Mutating a nanobody against a DUF6504 domain-containing protein

The target is a DUF6504 domain-containing protein from the Microgenomates group.

Target sequence: MYEEINERVTVVAVFKNGHALPYLFNWRGRKYRVEEVNLEHEERRGDELLFCYSISAGGNAYELSFNNRHLVWTLERVWQ

Starting nanobody, numbered sequentially rather than by an antibody scheme: QVQLQESGGGLVQPGGSLRLSCAASGRIPSSYGMSWFRQAPGKEREFVAVASWSGGRTFYADSVQGRFTVSRDDAKNTVYLQMNSLKPEDTAVYYCAIGRFGRKEKFMEYWGQGTQVTVSA

Modelled complex:
Amino acid sequence: MYEEINERVTVVAVFKNGHALPYLFNWRGRKYRVEEVNLEHEERRGDELLFCYSISAGGNAYELSFNNRHLVWTLERVWQ
Amino acid sequence: QVQLQESGGGLVQPGGSLRLSCAASGRIPSSYGMSWFRQAPGKEREFVAVASWSGGRTFYADSVQGRFTVSRDDAKNTVYLQMNSLKPEDTAVYYCAIGRFGRKEKFMEYWGQGTQVTVSA
Repeated sequence: MYEEINERVTVVAVFKNGHALPYLFNWRGRKYRVEEVNLEHEERRGDELLFCYSISAGGNAYELSFNNRHLVWTLERVWQ
Repeated sequence: QVQLQESGGGLVQPGGSLRLSCAASGRIPSSYGMSWFRQAPGKEREFVAVASWSGGRTFYADSVQGRFTVSRDDAKNTVYLQMNSLKPEDTAVYYCAIGRFGRKEKFMEYWGQGTQVTVSA
């Protein structure tokens, strides 16, 4: 079962050839270490492209999105 | 509702190749991943590979990296698993599954019935 979150988050990521690799994110004052990327996909919202990552942290899954125009990360949803 | 149908399993010699298909009925959101899992006798079901419908990287289990390739045909709503250089340890029932979070069995929302792959001399 997953929950829609849609909150801005801070992400520590490495960029290689224009591709982001998230390692850590802060959400509601807590740090989450990215243990594994489970799925990557792209999502178009209007004229913007989001780079989306399903990741594992602490037995749960999180979907992060990166807007490369505004350089912001969003936690879209959580599976617990 | 999405229904998944695997096909293409069979008996093959070590070193041989097989191509599995997974045809989906119904609409699959582009953000979902199509995964392959397998279950050998007496073992837990394990991840094999995943690709998304909307781009992004394909991921493989270490045990199949370099030997198996996932591809898709959007017009036929079908995902393929090309299995090369098959080994006896690849013997298993192969399942396709779809889910938003990919890679882990617990994140899959729909499952196919499975197709048997047997690799023996």

Every complex described here is a computed model, and every binding outcome is a prediction rather than a measurement.

1. What does G55→R/G56→D/G102→A do? In the binder's CDR2, G55 grazes target E40 and H41, and G56 grazes E40. In CDR3, G102 lies lightly against target N38 and L39. Result: Predicted binding is reduced, and the starting design remains the parent sequence. The variant cannot be placed reliably on the target. These sites may need glycine's small size or flexibility, but the mutations cannot be judged separately.

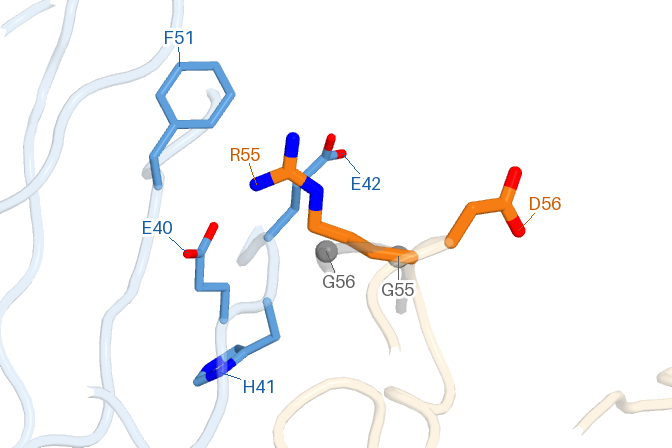
G55→R/G56→D near target E40, H41 and E42, with old side chains in gray, new ones in orange and target residues in blue. Only one of the repeated predictions is pictured each time, with dashes for its possible hydrogen bonds; only those that persist from model to model count as bonds in the text.

2. How does S31→R/F101→H fare? S31 in CDR1 rests against target H41. F101 in CDR3 contacts target Y2, A61, Y62, R77 and W79, and its backbone hydrogen-bonds to target S54. Result: The modelled interaction gets stronger, and both mutations enter the parent sequence. R31 keeps the H41 contact and forms a salt bridge with target E43, despite the nearby positive charges of target R45 and R77. H101 packs only against A61, while binder V50 now meets target L39, and binder W53 meets H41 and E43. The new charge pair plausibly helps offset the lost phenylalanine contacts.

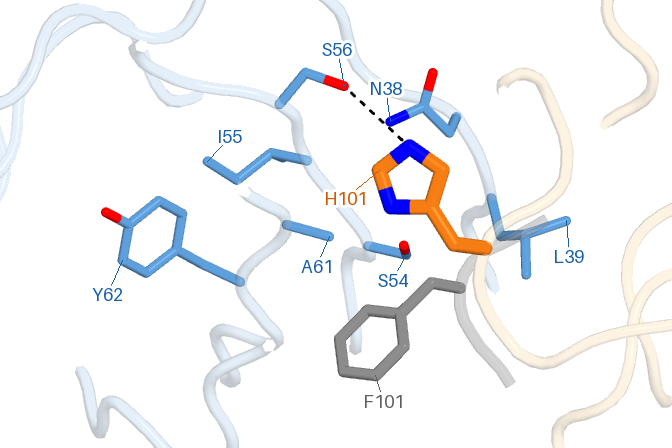
F101→H beside target S54, A61 and Y62.

3. What follows from S54→G/F107→W/E109→D? Binder S54 in CDR2 only brushes target E42. In CDR3, F107 lies against target N60, A61 and W79, while E109 has no lasting contact. Result: The variant scores above the parent sequence and replaces it. W107 keeps the same partners, G54 and D109 have no steady ones, and binder W53 loses target E43. The larger ring may cover its patch more fully, though the contacts do not clearly explain the gain.

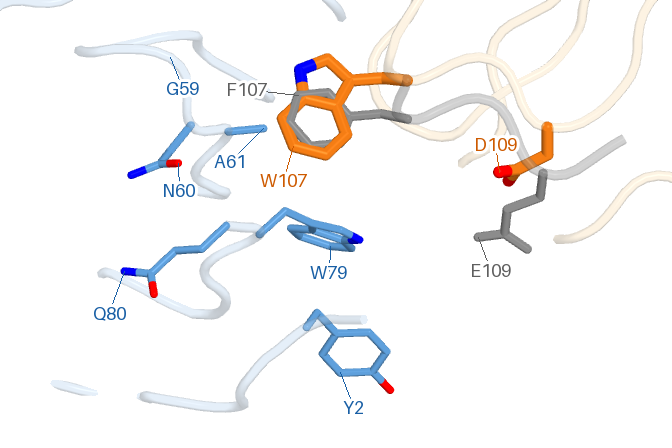
F107→W/E109→D with target N60, A61, W79 and Q80.

4. What happens with R31→S/V50→L? R31 touches target H41 and pairs with E43, while V50 in CDR2 sits against target L39. Result: The pair is predicted to be very harmful and is dropped. No dependable binding arrangement emerges. Serine cannot make the salt bridge, and leucine may crowd L39, so either could contribute.

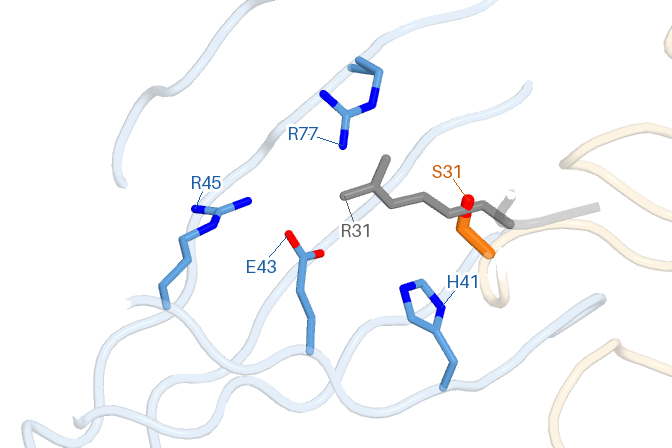
R31→S among target H41, E43, R45 and R77.

5. How does G54→N/R103→K compare? G54 has no steady partner, and R103 in CDR3 lies along target E36 and N38. Result: Predicted binding is improved, and this variant becomes the parent sequence. N54 hydrogen-bonds to the backbone of target E42, while K103 keeps the old contacts and bonds to the backbone of target V37. Elsewhere, binder R31 gains salt bridges to target E63 and E76, and binder W53 regains E43. Bonds to this strand's backbone may seat the whole binder better, although neither mutation can be credited alone.

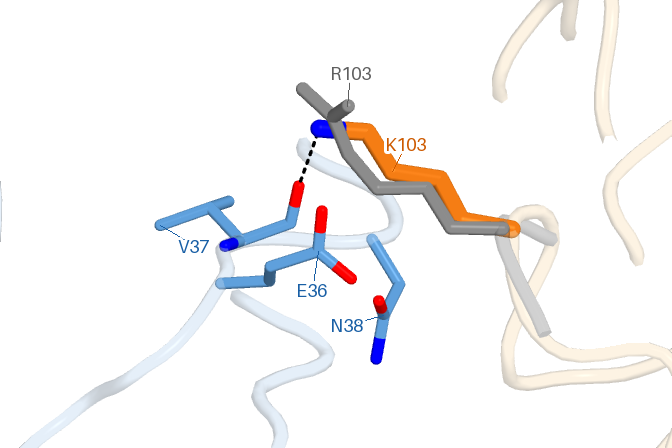
R103→K alongside target E36, V37 and N38.

6. What is the effect of S52→Y/K104→N? S52 in CDR2 touches target L39 and hydrogen-bonds to the backbone of E40. K104 in CDR3 forms a salt bridge with target E36 and contacts N38. Result: The variant scores far below the parent sequence and is set aside. Its position on the target is uncertain. Tyrosine is probably too long to reproduce serine's close hydrogen bond, and asparagine lacks the charge to pair with E36.

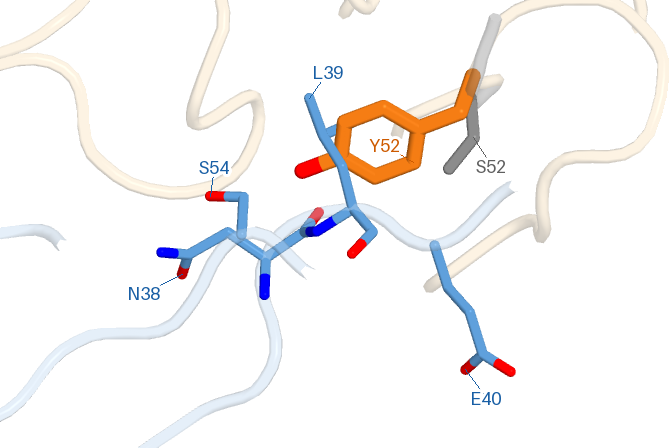
S52→Y laid onto the parent's pose, near target N38, L39 and E40.

7. What comes of R31→Y/G102→Y? R31 rests on target H41 and pairs with E43, E63 and E76, while G102 skims target N38 and L39. Result: The modelled interaction gets much weaker, so the parent sequence stays. The variant has no well-defined placement. A neutral ring cannot replace arginine's attraction to the glutamates, and there may be little room for tyrosine at position 102.

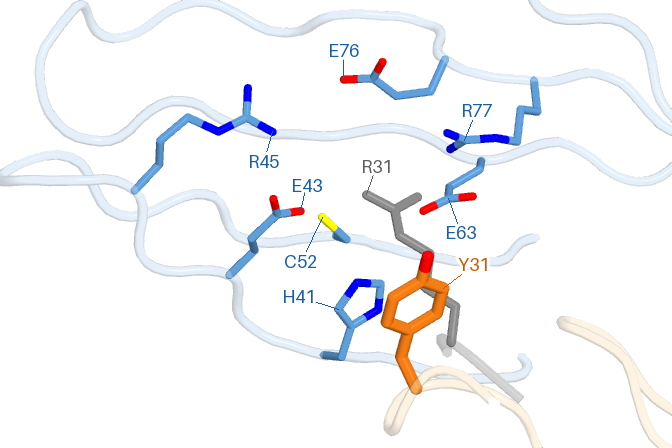
R31→Y with target H41, E43, E63 and E76.

8. What if the mutations are R31→L/V50→A? R31 reaches the target's glutamate cluster and H41, and V50 contacts target L39. Result: Predicted binding is greatly reduced, and neither mutation is kept. L31 still touches H41 but makes no salt bridges, and A50 scarcely reaches L39. Binder W53 also loses target E43, and binder N54 loses its bond to E42. Lost charge pairing and thinner packing are both likely costs.

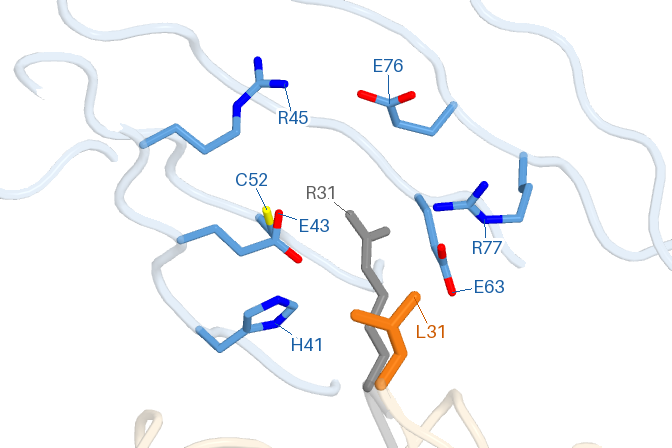
R31→L beside target H41, E43, E63 and E76.

9. How does the binder respond to S52→G/G99→Y? S52 contacts target L39 and bonds to the E40 backbone, while G99 in CDR3 just reaches L39. Result: This variant is far inferior by the score and is discarded. The model settles on no reliable arrangement. Glycine removes the bonding hydroxyl, and a tyrosine at position 99 may collide with the target strand.

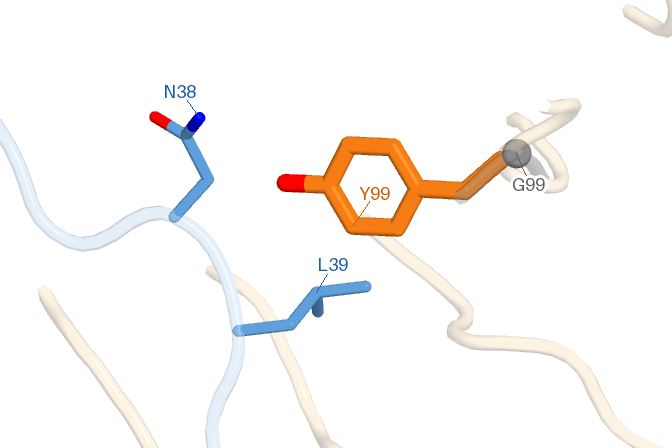
G99→Y laid onto the parent's pose, next to target N38 and L39.

10. Where does K103→R/W107→Y lead? K103 contacts target E36 and N38 and bonds to the V37 backbone. W107 covers target A61, W79 and Q80. Result: The change is predicted to be harmful, and the parent sequence is retained. R103 keeps the N38 contact and the V37 bond and forms a salt bridge with E36. Y107 holds A61 and W79 but loses Q80. Reduced ring coverage is a plausible cause, though the arginine may also matter.

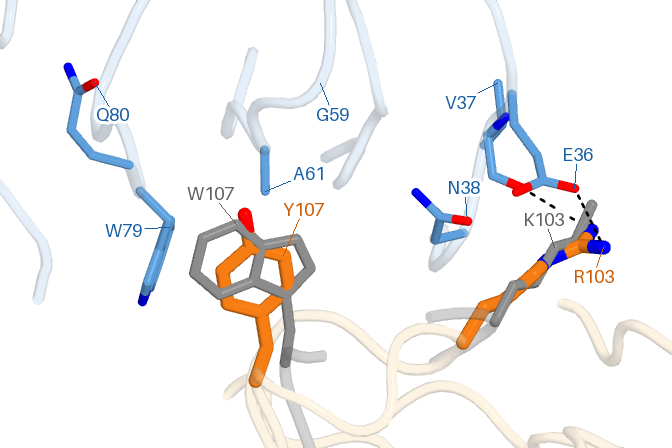
K103→R/W107→Y with target E36, V37, N38, A61, W79 and Q80.

11. What does V50→M/G99→N bring? Both binder residues face target L39, which V50 packs against and G99 only brushes. Result: Predicted binding falls sharply, and the variant is dropped. Its contacts cannot be assigned with confidence. Both mutations add bulk beside the same leucine, which suggests crowding.

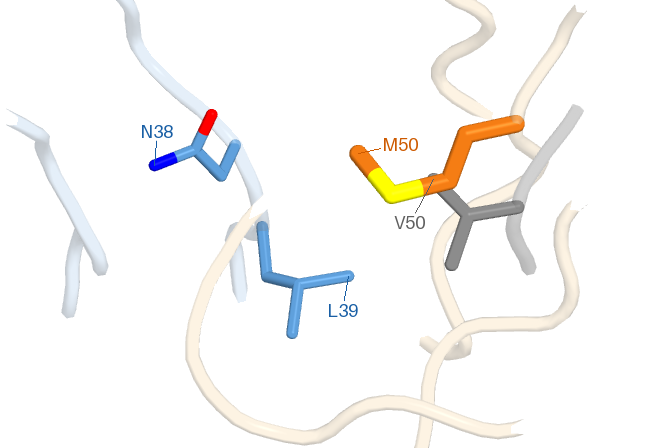
V50→M near target N38 and L39.

12. How does G33→N/F59→Y turn out? G33 in CDR1 makes glancing contact with target L39, and F59 in CDR2 lies along target V37, N38, L39 and E40. Result: The variant scores far below the parent sequence, which stays in place. No trustworthy pose is found. Asparagine may crowd L39, or the added tyrosine hydroxyl may fit poorly against the strand.

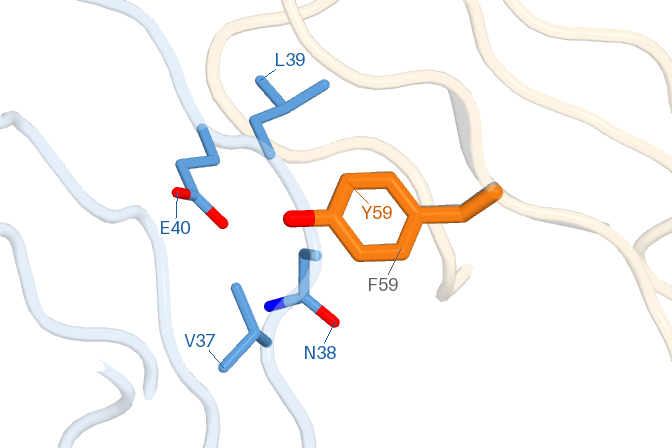
F59→Y laid onto the parent's pose, along target V37, N38, L39 and E40.

13. What happens with R31→D/W107→F? R31 touches target H41 and pairs with E43, E63 and E76, close to positively charged R45 and R77. W107 rests on target A61, W79 and Q80. Result: The modelled interaction gets far weaker, and both mutations are left behind. D31 forms a salt bridge with R77 but brings its negative charge near E63. F107 contacts target N60, A61 and W79 without reaching Q80. The mixed-charge patch appears to prefer a positive partner, though the smaller ring may share the blame.

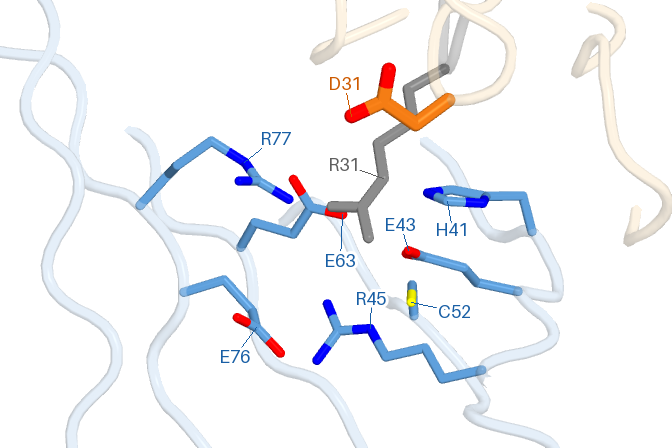
R31→D among target E43, E63, E76 and R77.

14. What is the effect of R31→S/F59→I? R31 engages target H41 and the glutamate cluster, while F59 spans target V37 through E40. Result: The pair is predicted to be strongly harmful and is not carried forward. S31 retains only H41, and I59 makes faint contact with V37, N38 and L39. Binder W53 loses H41 and E43, and binder R57 loses its backbone bond to E40. New contacts, including a backbone bond from binder N54 to target E42, apparently cannot make up for the missing charge and ring.

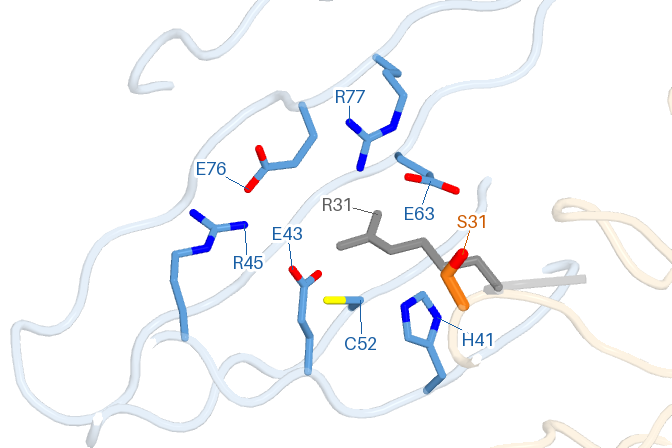
R31→S near target H41, E43, E63 and E76.

15. What does H101→V do? Binder H101 hydrogen-bonds to target S54 and sits against target A61 and W79. Result: Predicted binding is improved, and V101 joins the parent sequence. Valine keeps both packing partners and bonds to S54 through its backbone. Binder R100 gives up its own backbone bond to S54 and packs against target R77, while binder R31 is no longer close to that arginine. The gain belongs to this mutation, perhaps because a compact nonpolar side chain suits the patch and lets the nearby arginines settle better.

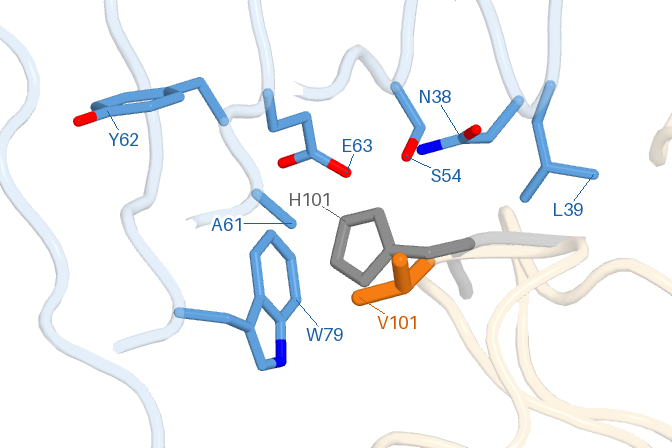
H101→V beside target S54, A61 and W79.

16. How does G56→Q/W107→Y compare? G56 skims target E40 and H41, and W107 covers target N60, A61, W79 and Q80. Result: The variant is greatly inferior by the score, so the parent sequence stands. Q56 merely grazes target E42. Y107 keeps A61 and W79 and hydrogen-bonds to the Q80 backbone. Binder S52 and N54 lose their bonds to the target backbone, and binder W53 loses E43. Replacing the glycine may distort CDR2, adding to any cost of the smaller ring.

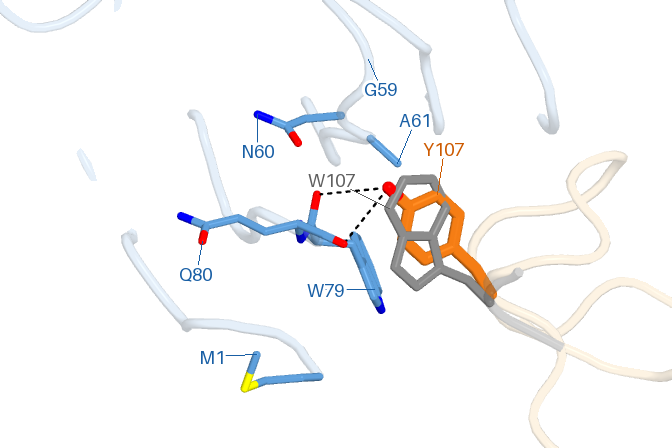
W107→Y with target N60, A61, W79 and Q80.

The best design overall is variant 15, which carries S31→R/S54→N/F101→V/R103→K/F107→W/E109→D relative to the start. It scores far above the starting design, and its interface is modelled with confidence.

Final sequence: QVQLQESGGGLVQPGGSLRLSCAASGRIPSRYGMSWFRQAPGKEREFVAVASWNGGRTFYADSVQGRFTVSRDDAKNTVYLQMNSLKPEDTAVYYCAIGRVGKKEKWMDYWGQGTQVTVSA

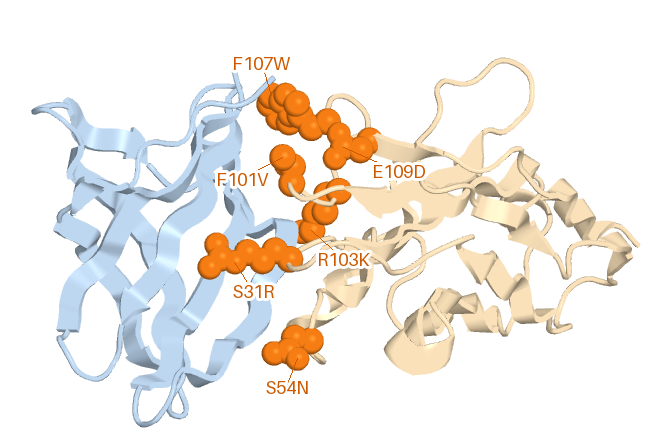
The whole final complex, with the target in pale blue, the binder in pale orange and side chains that differ from the start as orange spheres.

The predictions favor a binder that follows the target strand from E36 to E43 closely. Binder S52, N54, R57 and K103 hydrogen-bond to its backbone, while K103 and K104 pair with target E36, and R57 with E40. Binder V50 and F59 supply nonpolar packing around target L39, and binder W53 covers H41 and E43.

They also favor a long, positive side chain at binder position 31, where arginine reaches target E43, E63 and E76, with binder R100 also pairing with E63. On the patch around target A61 and W79, the preferred combination is a compact valine at 101 and a broad tryptophan at 107. Only the advantage of valine over histidine is isolated, so the other preferences are inferred from combined mutations and contacts.

The models argue against removing or reversing the charge at binder position 31, shrinking the ring at 107, or replacing V50, S52 or F59. They likewise disfavor variants that add side chains at binder glycines 33, 55, 56, 99 and 102, where the loops pass close to the target strand.